Scientist: The surface this minibinder covers on bacterial phosphopantetheine adenylyltransferase combines a helical face, partly hydrophobic and partly acidic, with neighbouring loops and strands.

The target sequence is: MKKKAVYAGSFDPPTNGHLYIIKRAAQLFDELDVAIGFNPVKQYTFSAPDRLALLRAVSKPYTNVTVGNLGNQLLVRYAQSIGARYVVRGIRSHDDYVFEHEIAMVMNKIAPEIEVVYMMPPAELAEVSSSLVKELWSADGAHDVVKQYVPDAVFEKMLQNKKTS

The starting binder, 84 residues long, is: MSFRERLDRIEEILGGSGEDALERKREVEESDDDVDVHVERVDDDSFIFVVVLRDDKGREATLHFLVERDDGEVTVELLDVFAD

Colleague: Any effect on binding that I describe is a computed prediction rather than a measurement, and so is every structure.

Scientist: The first design is p.Arg59Glu, on strand 3. The binder's arginine lies against target Asp95, Asp96 and Phe99, hydrogen bonding to the Asp95 backbone and forming a salt bridge with Asp96. What happens?

Colleague: Predicted binding is weaker. Glu59 trades those contacts for a salt bridge with target Arg92, while binder Phe3 picks up target Phe99. A negative charge probably sits poorly beside two aspartates. The start remains the incumbent, meaning the best design so far, on which each mutation is made.

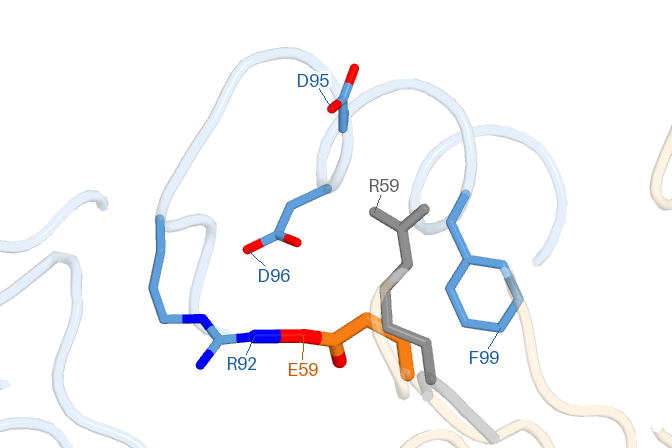
The p.Arg59Glu site, with the old side chain gray, the new one orange, and target Arg92, Asp95, Asp96 and Phe99 blue. In every panel, a dashed line is a polar contact in that particular model; the text follows the consensus of the predictions, so the two can differ.

Scientist: What about p.Val37Ile, on strand 1, where the valine only grazes target Val41?

Colleague: Predicted binding is about the same. Isoleucine also just brushes Val41, so its extra carbon seems to find little use. The incumbent stays.

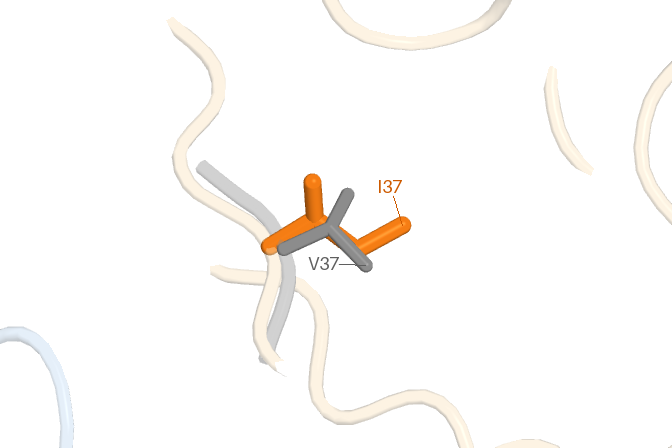
The p.Val37Ile site, with no target residue near enough to draw.

Scientist: And p.Val51Ala, on strand 2? That valine has no consistent contact with the target.

Colleague: Expected affinity hardly moves. Alanine makes no lasting contact either, which may be why trimming is tolerated. Valine is kept.

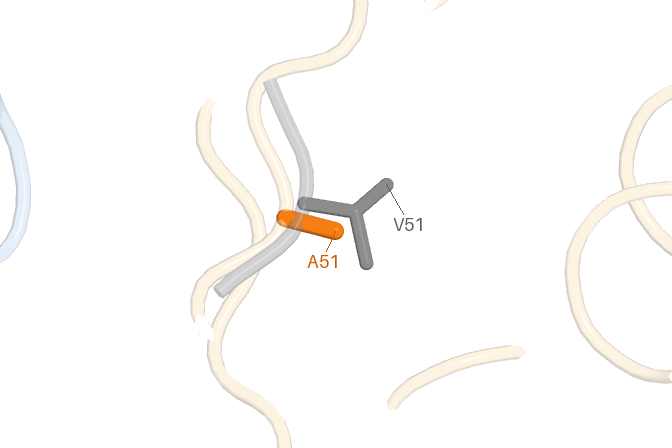
A view of p.Val51Ala, with no target residue within drawing range.

Scientist: On strand 4, p.Leu78Gly removes a side chain that rests against target Val106 and Ile110. How does that design fare?

Colleague: The mutation is expected to reduce affinity, so leucine stays. Glycine only skims target Leu74 and Ile110, and the binder shifts. Its Leu79 moves from target Leu74 to Ile103 and Val106, and its Val81 reaches target Arg89. Binder Asp36 and Glu60 lose their respective contacts with target Val41 and Lys42. Leu78 may help hold the strand in place, and flexible glycine is generally a poor strand former.

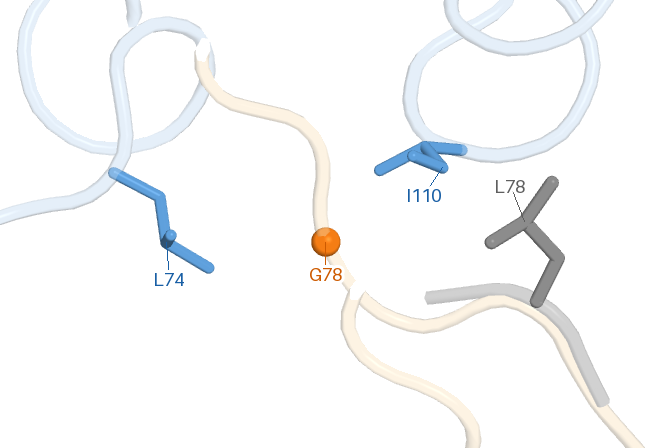
The p.Leu78Gly site with target Leu74 and Ile110, the old binder overlaid on the new pose.

Scientist: At the binder's C terminus, Asp84 hydrogen bonds to the backbone and side chain of target Ser10 and forms a salt bridge with target Lys42. What does p.Asp84Lys do?

Colleague: It makes predicted binding weaker and is not kept. The modelled placement is too uncertain to assign new contacts. Plausibly, lysine cannot replace aspartate as a hydrogen bond acceptor and is repelled by Lys42.

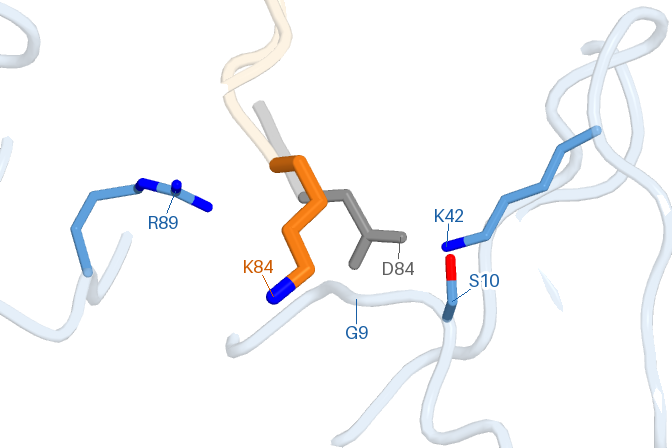
The p.Asp84Lys site with target Gly9, Ser10, Lys42 and Arg89.

Scientist: In helix 1, p.Arg4Leu replaces an arginine that forms a salt bridge with target Glu102. What follows?

Colleague: Predicted binding is stronger, and this design becomes the incumbent. Leu4 nestles against target Glu102 and Met105, and the backbones of binder Phe3 and Leu4 both hydrogen bond to Glu102, although binder Leu78 loses target Val106. Leucine likely suits the nonpolar methionine while letting the glutamate engage the start of the helix, where backbone amides need partners.

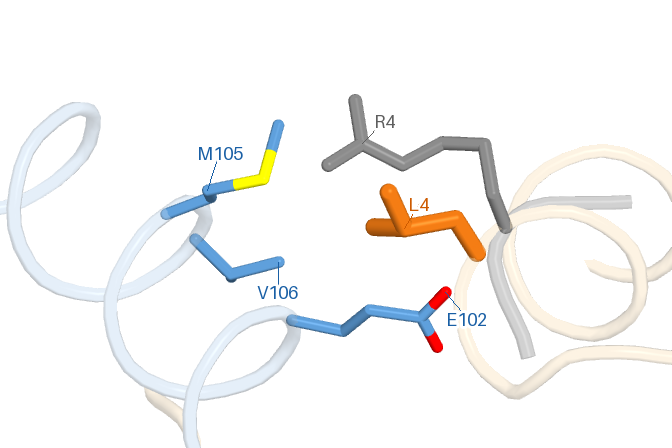
A view of p.Arg4Leu beside target Glu102, Met105 and Val106.

Scientist: Next door is p.Phe3Tyr. Besides that backbone bond, the phenylalanine contacts target Glu102 and Ile103. What does adding a hydroxyl do?

Colleague: It is expected to reduce affinity, so Phe3 remains. Tyrosine keeps its backbone bond but leans on target Phe99 instead, and binder Leu4 loses its hydrogen bond to Glu102. The polar hydroxyl may steer the ring away from Ile103 and unsettle the helix tip.

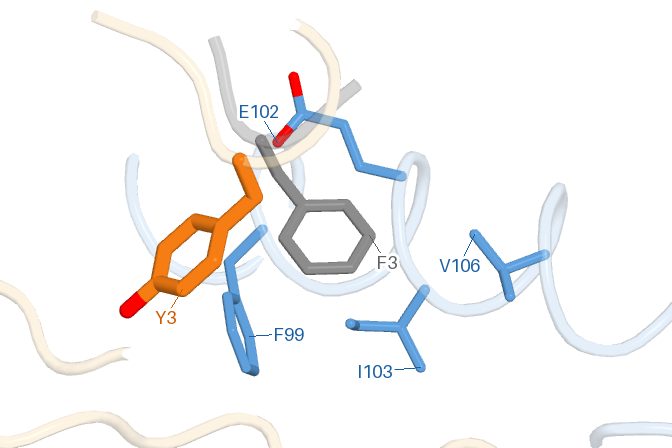
The p.Phe3Tyr site with target Phe99, Glu102, Ile103 and Val106.

Scientist: How about p.Asp80Tyr, on strand 4? The aspartate touches target Leu74 and Leu75 and hydrogen bonds to the Leu75 backbone.

Colleague: Predicted binding is far weaker, and the incumbent stands. No reliable arrangement emerges, so the new contacts are unknown. My inference is that a small carboxylate suits the exposed backbone at the start of this target helix, and a bulky ring cannot take over that role.

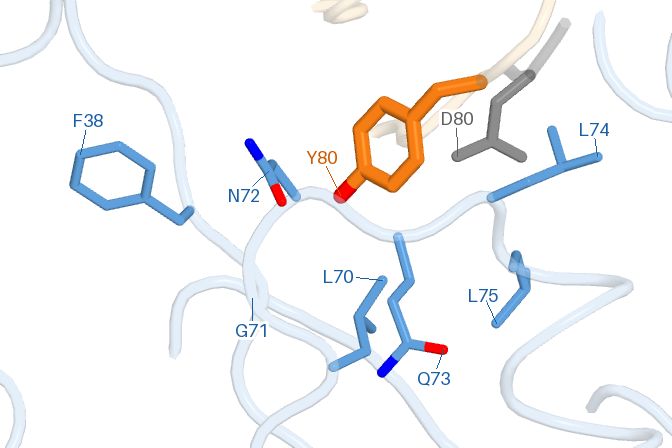
A view of p.Asp80Tyr with target residues including Phe38, Gln73, Leu74 and Leu75.

Scientist: On strand 2, p.Val52Leu lengthens a side chain that touches target Val41. What is the result?

Colleague: This mutation is expected to enhance affinity, and it joins Leu4 in the incumbent. Leu52 keeps Val41 and also reaches target Lys42. Binder Glu60 and Arg59 gain packing against target Lys42 and Asp96 respectively, while binder Ala61 loses target Phe99. The longer side chain probably covers more of the loop, including the lysine's hydrocarbon stem.

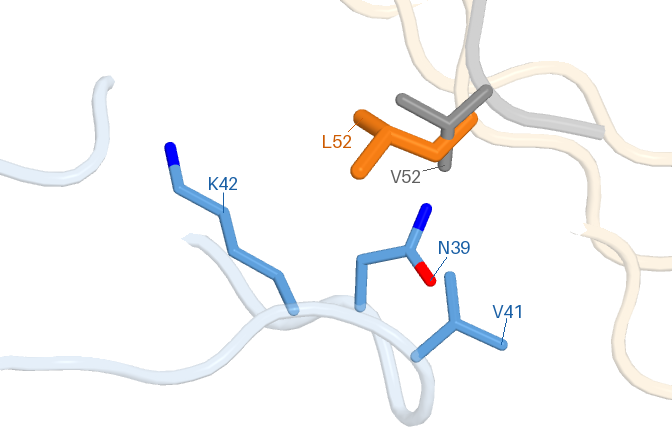
The p.Val52Leu site with target Asn39, Val41 and Lys42.

Scientist: Binder Asp80 still lies against target Leu74 and Leu75, bonded to the latter's backbone. What does p.Asp80Leu give?

Colleague: Much weaker predicted binding, so aspartate stays. The model offers no trustworthy placement to read contacts from. Leucine might look like a match for two target leucines, but its side chain cannot accept a hydrogen bond, which seems to matter more here.

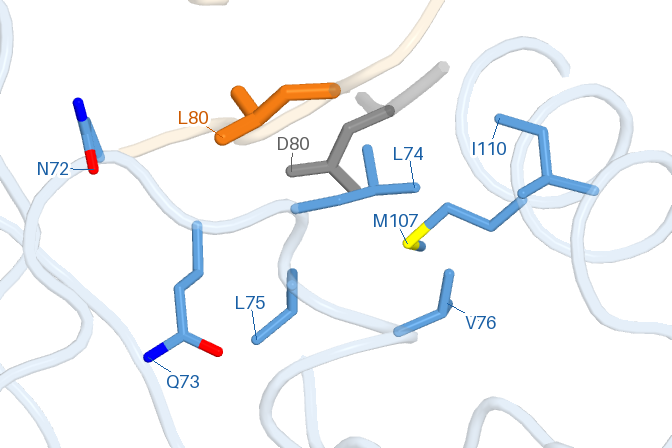
A view of p.Asp80Leu with target residues including Leu74, Leu75, Val76 and Met107.

Scientist: And p.Val50Ile, on strand 2, where valine sits against target Pro40?

Colleague: Predicted binding is essentially unchanged. Isoleucine meets the same proline and finds no new partner, so either branched side chain appears adequate. The incumbent keeps valine.

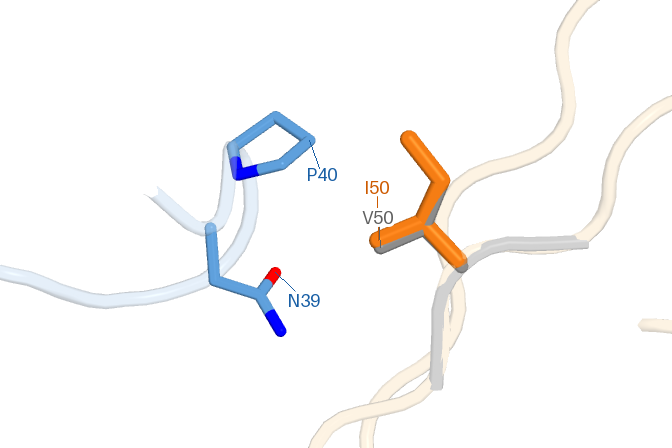
The p.Val50Ile site with target Asn39 and Pro40.

Scientist: On strand 4, binder Val81 fits among target Ile103, Val106 and Met107. How does p.Val81Tyr compare?

Colleague: It is expected to reduce affinity sharply and is dropped. Tyrosine retains Ile103 and Met107 but loses Val106, and binder Ala83 no longer touches target Phe99 or Ile103. The large, polar-tipped ring probably fits this hydrophobic patch badly and displaces the neighbouring stretch of strand.

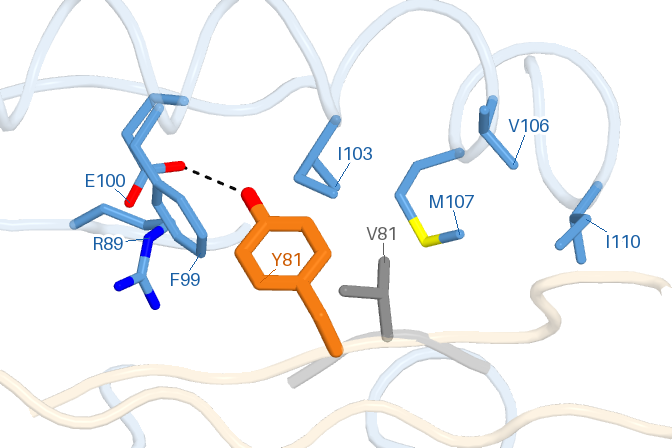
A view of p.Val81Tyr with target residues including Phe99, Ile103, Val106 and Met107.

Scientist: What of p.Val51Trp? In the incumbent, that valine makes only glancing contact with target Asn39.

Colleague: Here predicted binding is far weaker, so valine remains. The Trp51 backbone hydrogen bonds to Asn39 and binder Leu78 regains target Val106, while binder Phe3 loses a contact with target Phe99. Those changes do not explain so large an effect. Since alanine is tolerated, tryptophan's bulk may strain the binder's own fold.

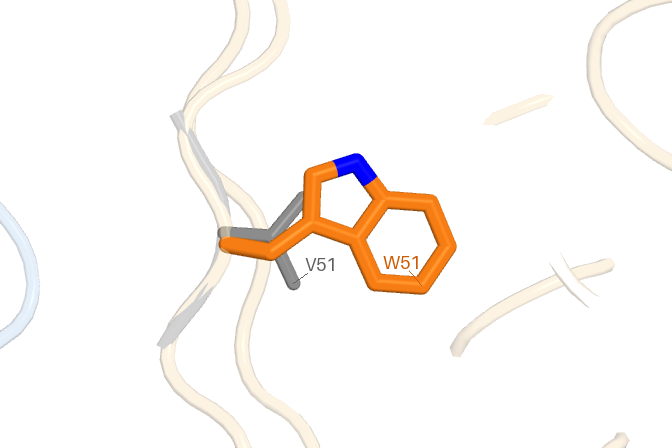
The p.Val51Trp site, with no target residue close enough to appear.

Scientist: Consider p.Ala83Tyr, on strand 4. The alanine touches target Phe99 and Ile103, and its backbone hydrogen bonds to target Arg89.

Colleague: That is expected to reduce affinity greatly, and alanine stays. Tyrosine keeps all those contacts and adds packing against target Arg89 and Glu100, so the contacts alone do not account for it. Crowding, or burial of charged groups, may cost more than the added surface returns.

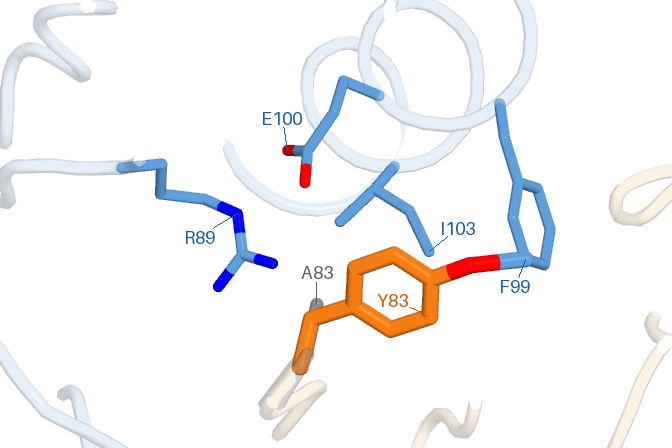
A view of p.Ala83Tyr with target Arg89, Phe99, Glu100 and Ile103.

Scientist: In helix 1, p.Leu4Glu replaces the leucine that lies against target Glu102 and Met105 and bonds to Glu102 through its backbone. What happens?

Colleague: Predicted binding is weaker, so Leu4 is retained. Glu4 has only a faint contact with Glu102, and binder Phe3 and Ala83 both lose target Phe99. Like charges probably repel, and the nonpolar contact with Met105 is gone. Leucine is thus favored here over both arginine and glutamate.

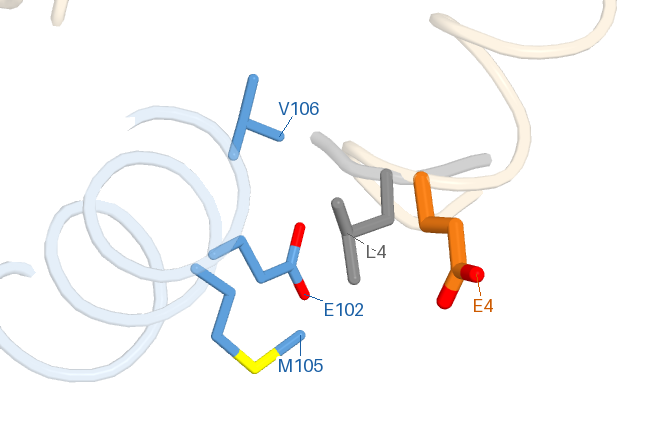
The p.Leu4Glu site with target Glu102, Met105 and Val106.

Scientist: How about p.Arg59His? The arginine still contacts target Asp95, Asp96 and Phe99, with its hydrogen bond to the Asp95 backbone and its salt bridge to Asp96.

Colleague: With histidine, predicted binding is stronger, making this the incumbent. His59 touches the same residues, with a hydrogen bond to Asp96 in place of arginine's polar links. Binder Lys57 gains packing against target Asp95, while binder Glu60 loses its packing against target Lys42. A compact ring may fit well beside Phe99 while still donating a hydrogen bond, which glutamate cannot ordinarily do.

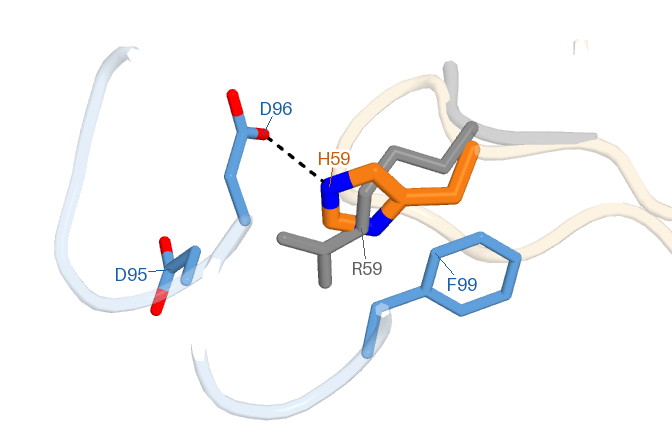
A view of p.Arg59His with target Asp95, Asp96 and Phe99.

Scientist: On this incumbent, what does p.Asp80Tyr do? The aspartate again contacts target Leu74 and Leu75 and bonds to the Leu75 backbone.

Colleague: Predicted binding is again far weaker, and Asp80 stays. Tyrosine touches only Leu74, without the hydrogen bond. Binder Ala61 regains target Phe99, but binder Leu52 loses target Lys42. This supports the idea that the position needs a compact hydrogen bond acceptor.

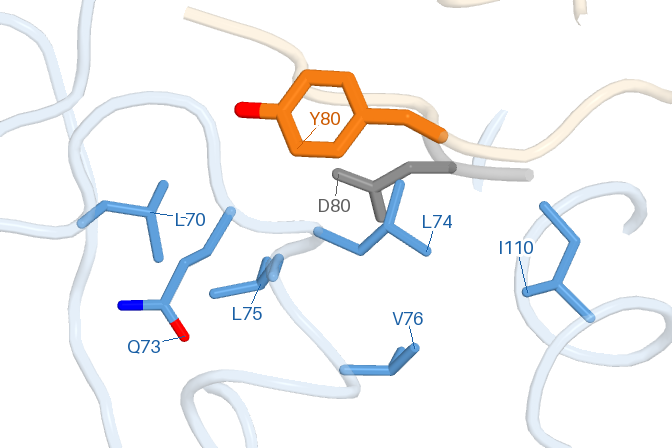
The p.Asp80Tyr site with target residues including Leu74, Leu75, Val76 and Ile110.

Scientist: Which design is best overall?

Colleague: The one combining p.Arg4Leu, p.Val52Leu and p.Arg59His. Its predicted binding is far stronger than the start's, and its interface is modelled with confidence.

Its sequence is: MSFLERLDRIEEILGGSGEDALERKREVEESDDDVDVHVERVDDDSFIFVVLLRDDKGHEATLHFLVERDDGEVTVELLDVFAD

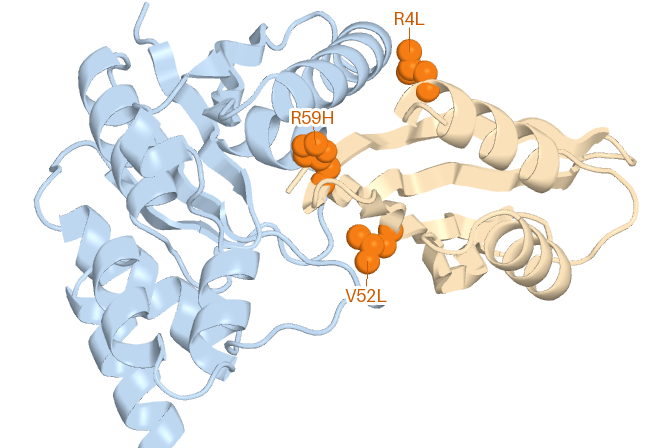
The whole final complex, with the target pale blue, the binder pale orange, and the side chains changed from the start as orange spheres.

Scientist: So what does this target want from a binder?

Colleague: The predictions favor a closely fitting strand 4 and tail: Leu78 against target Ile110, Asp80 bonded to the target's Leu75 backbone, small nonpolar Val81 and Ala83 against the helix bearing target Ile103, and acidic Asp84 beside target Ser10 and Lys42.

Around that, they favor hydrophobic Phe3 and Leu4 by target Ile103 and Met105, with their backbones bonded to target Glu102. Leucine at binder position 52 spans target Val41 and Lys42, and histidine at 59 offers a compact hydrogen bond partner to target Asp96. Modest nonpolar swaps at binder positions 37, 50 and 51 make little difference.

They disfavor glutamate at binder positions 4 and 59, lysine at 84, glycine at 78 and tyrosine at 3. The largest predicted losses come from replacing Asp80 or putting large aromatic side chains at 51, 81 or 83, even where the larger residue adds contacts.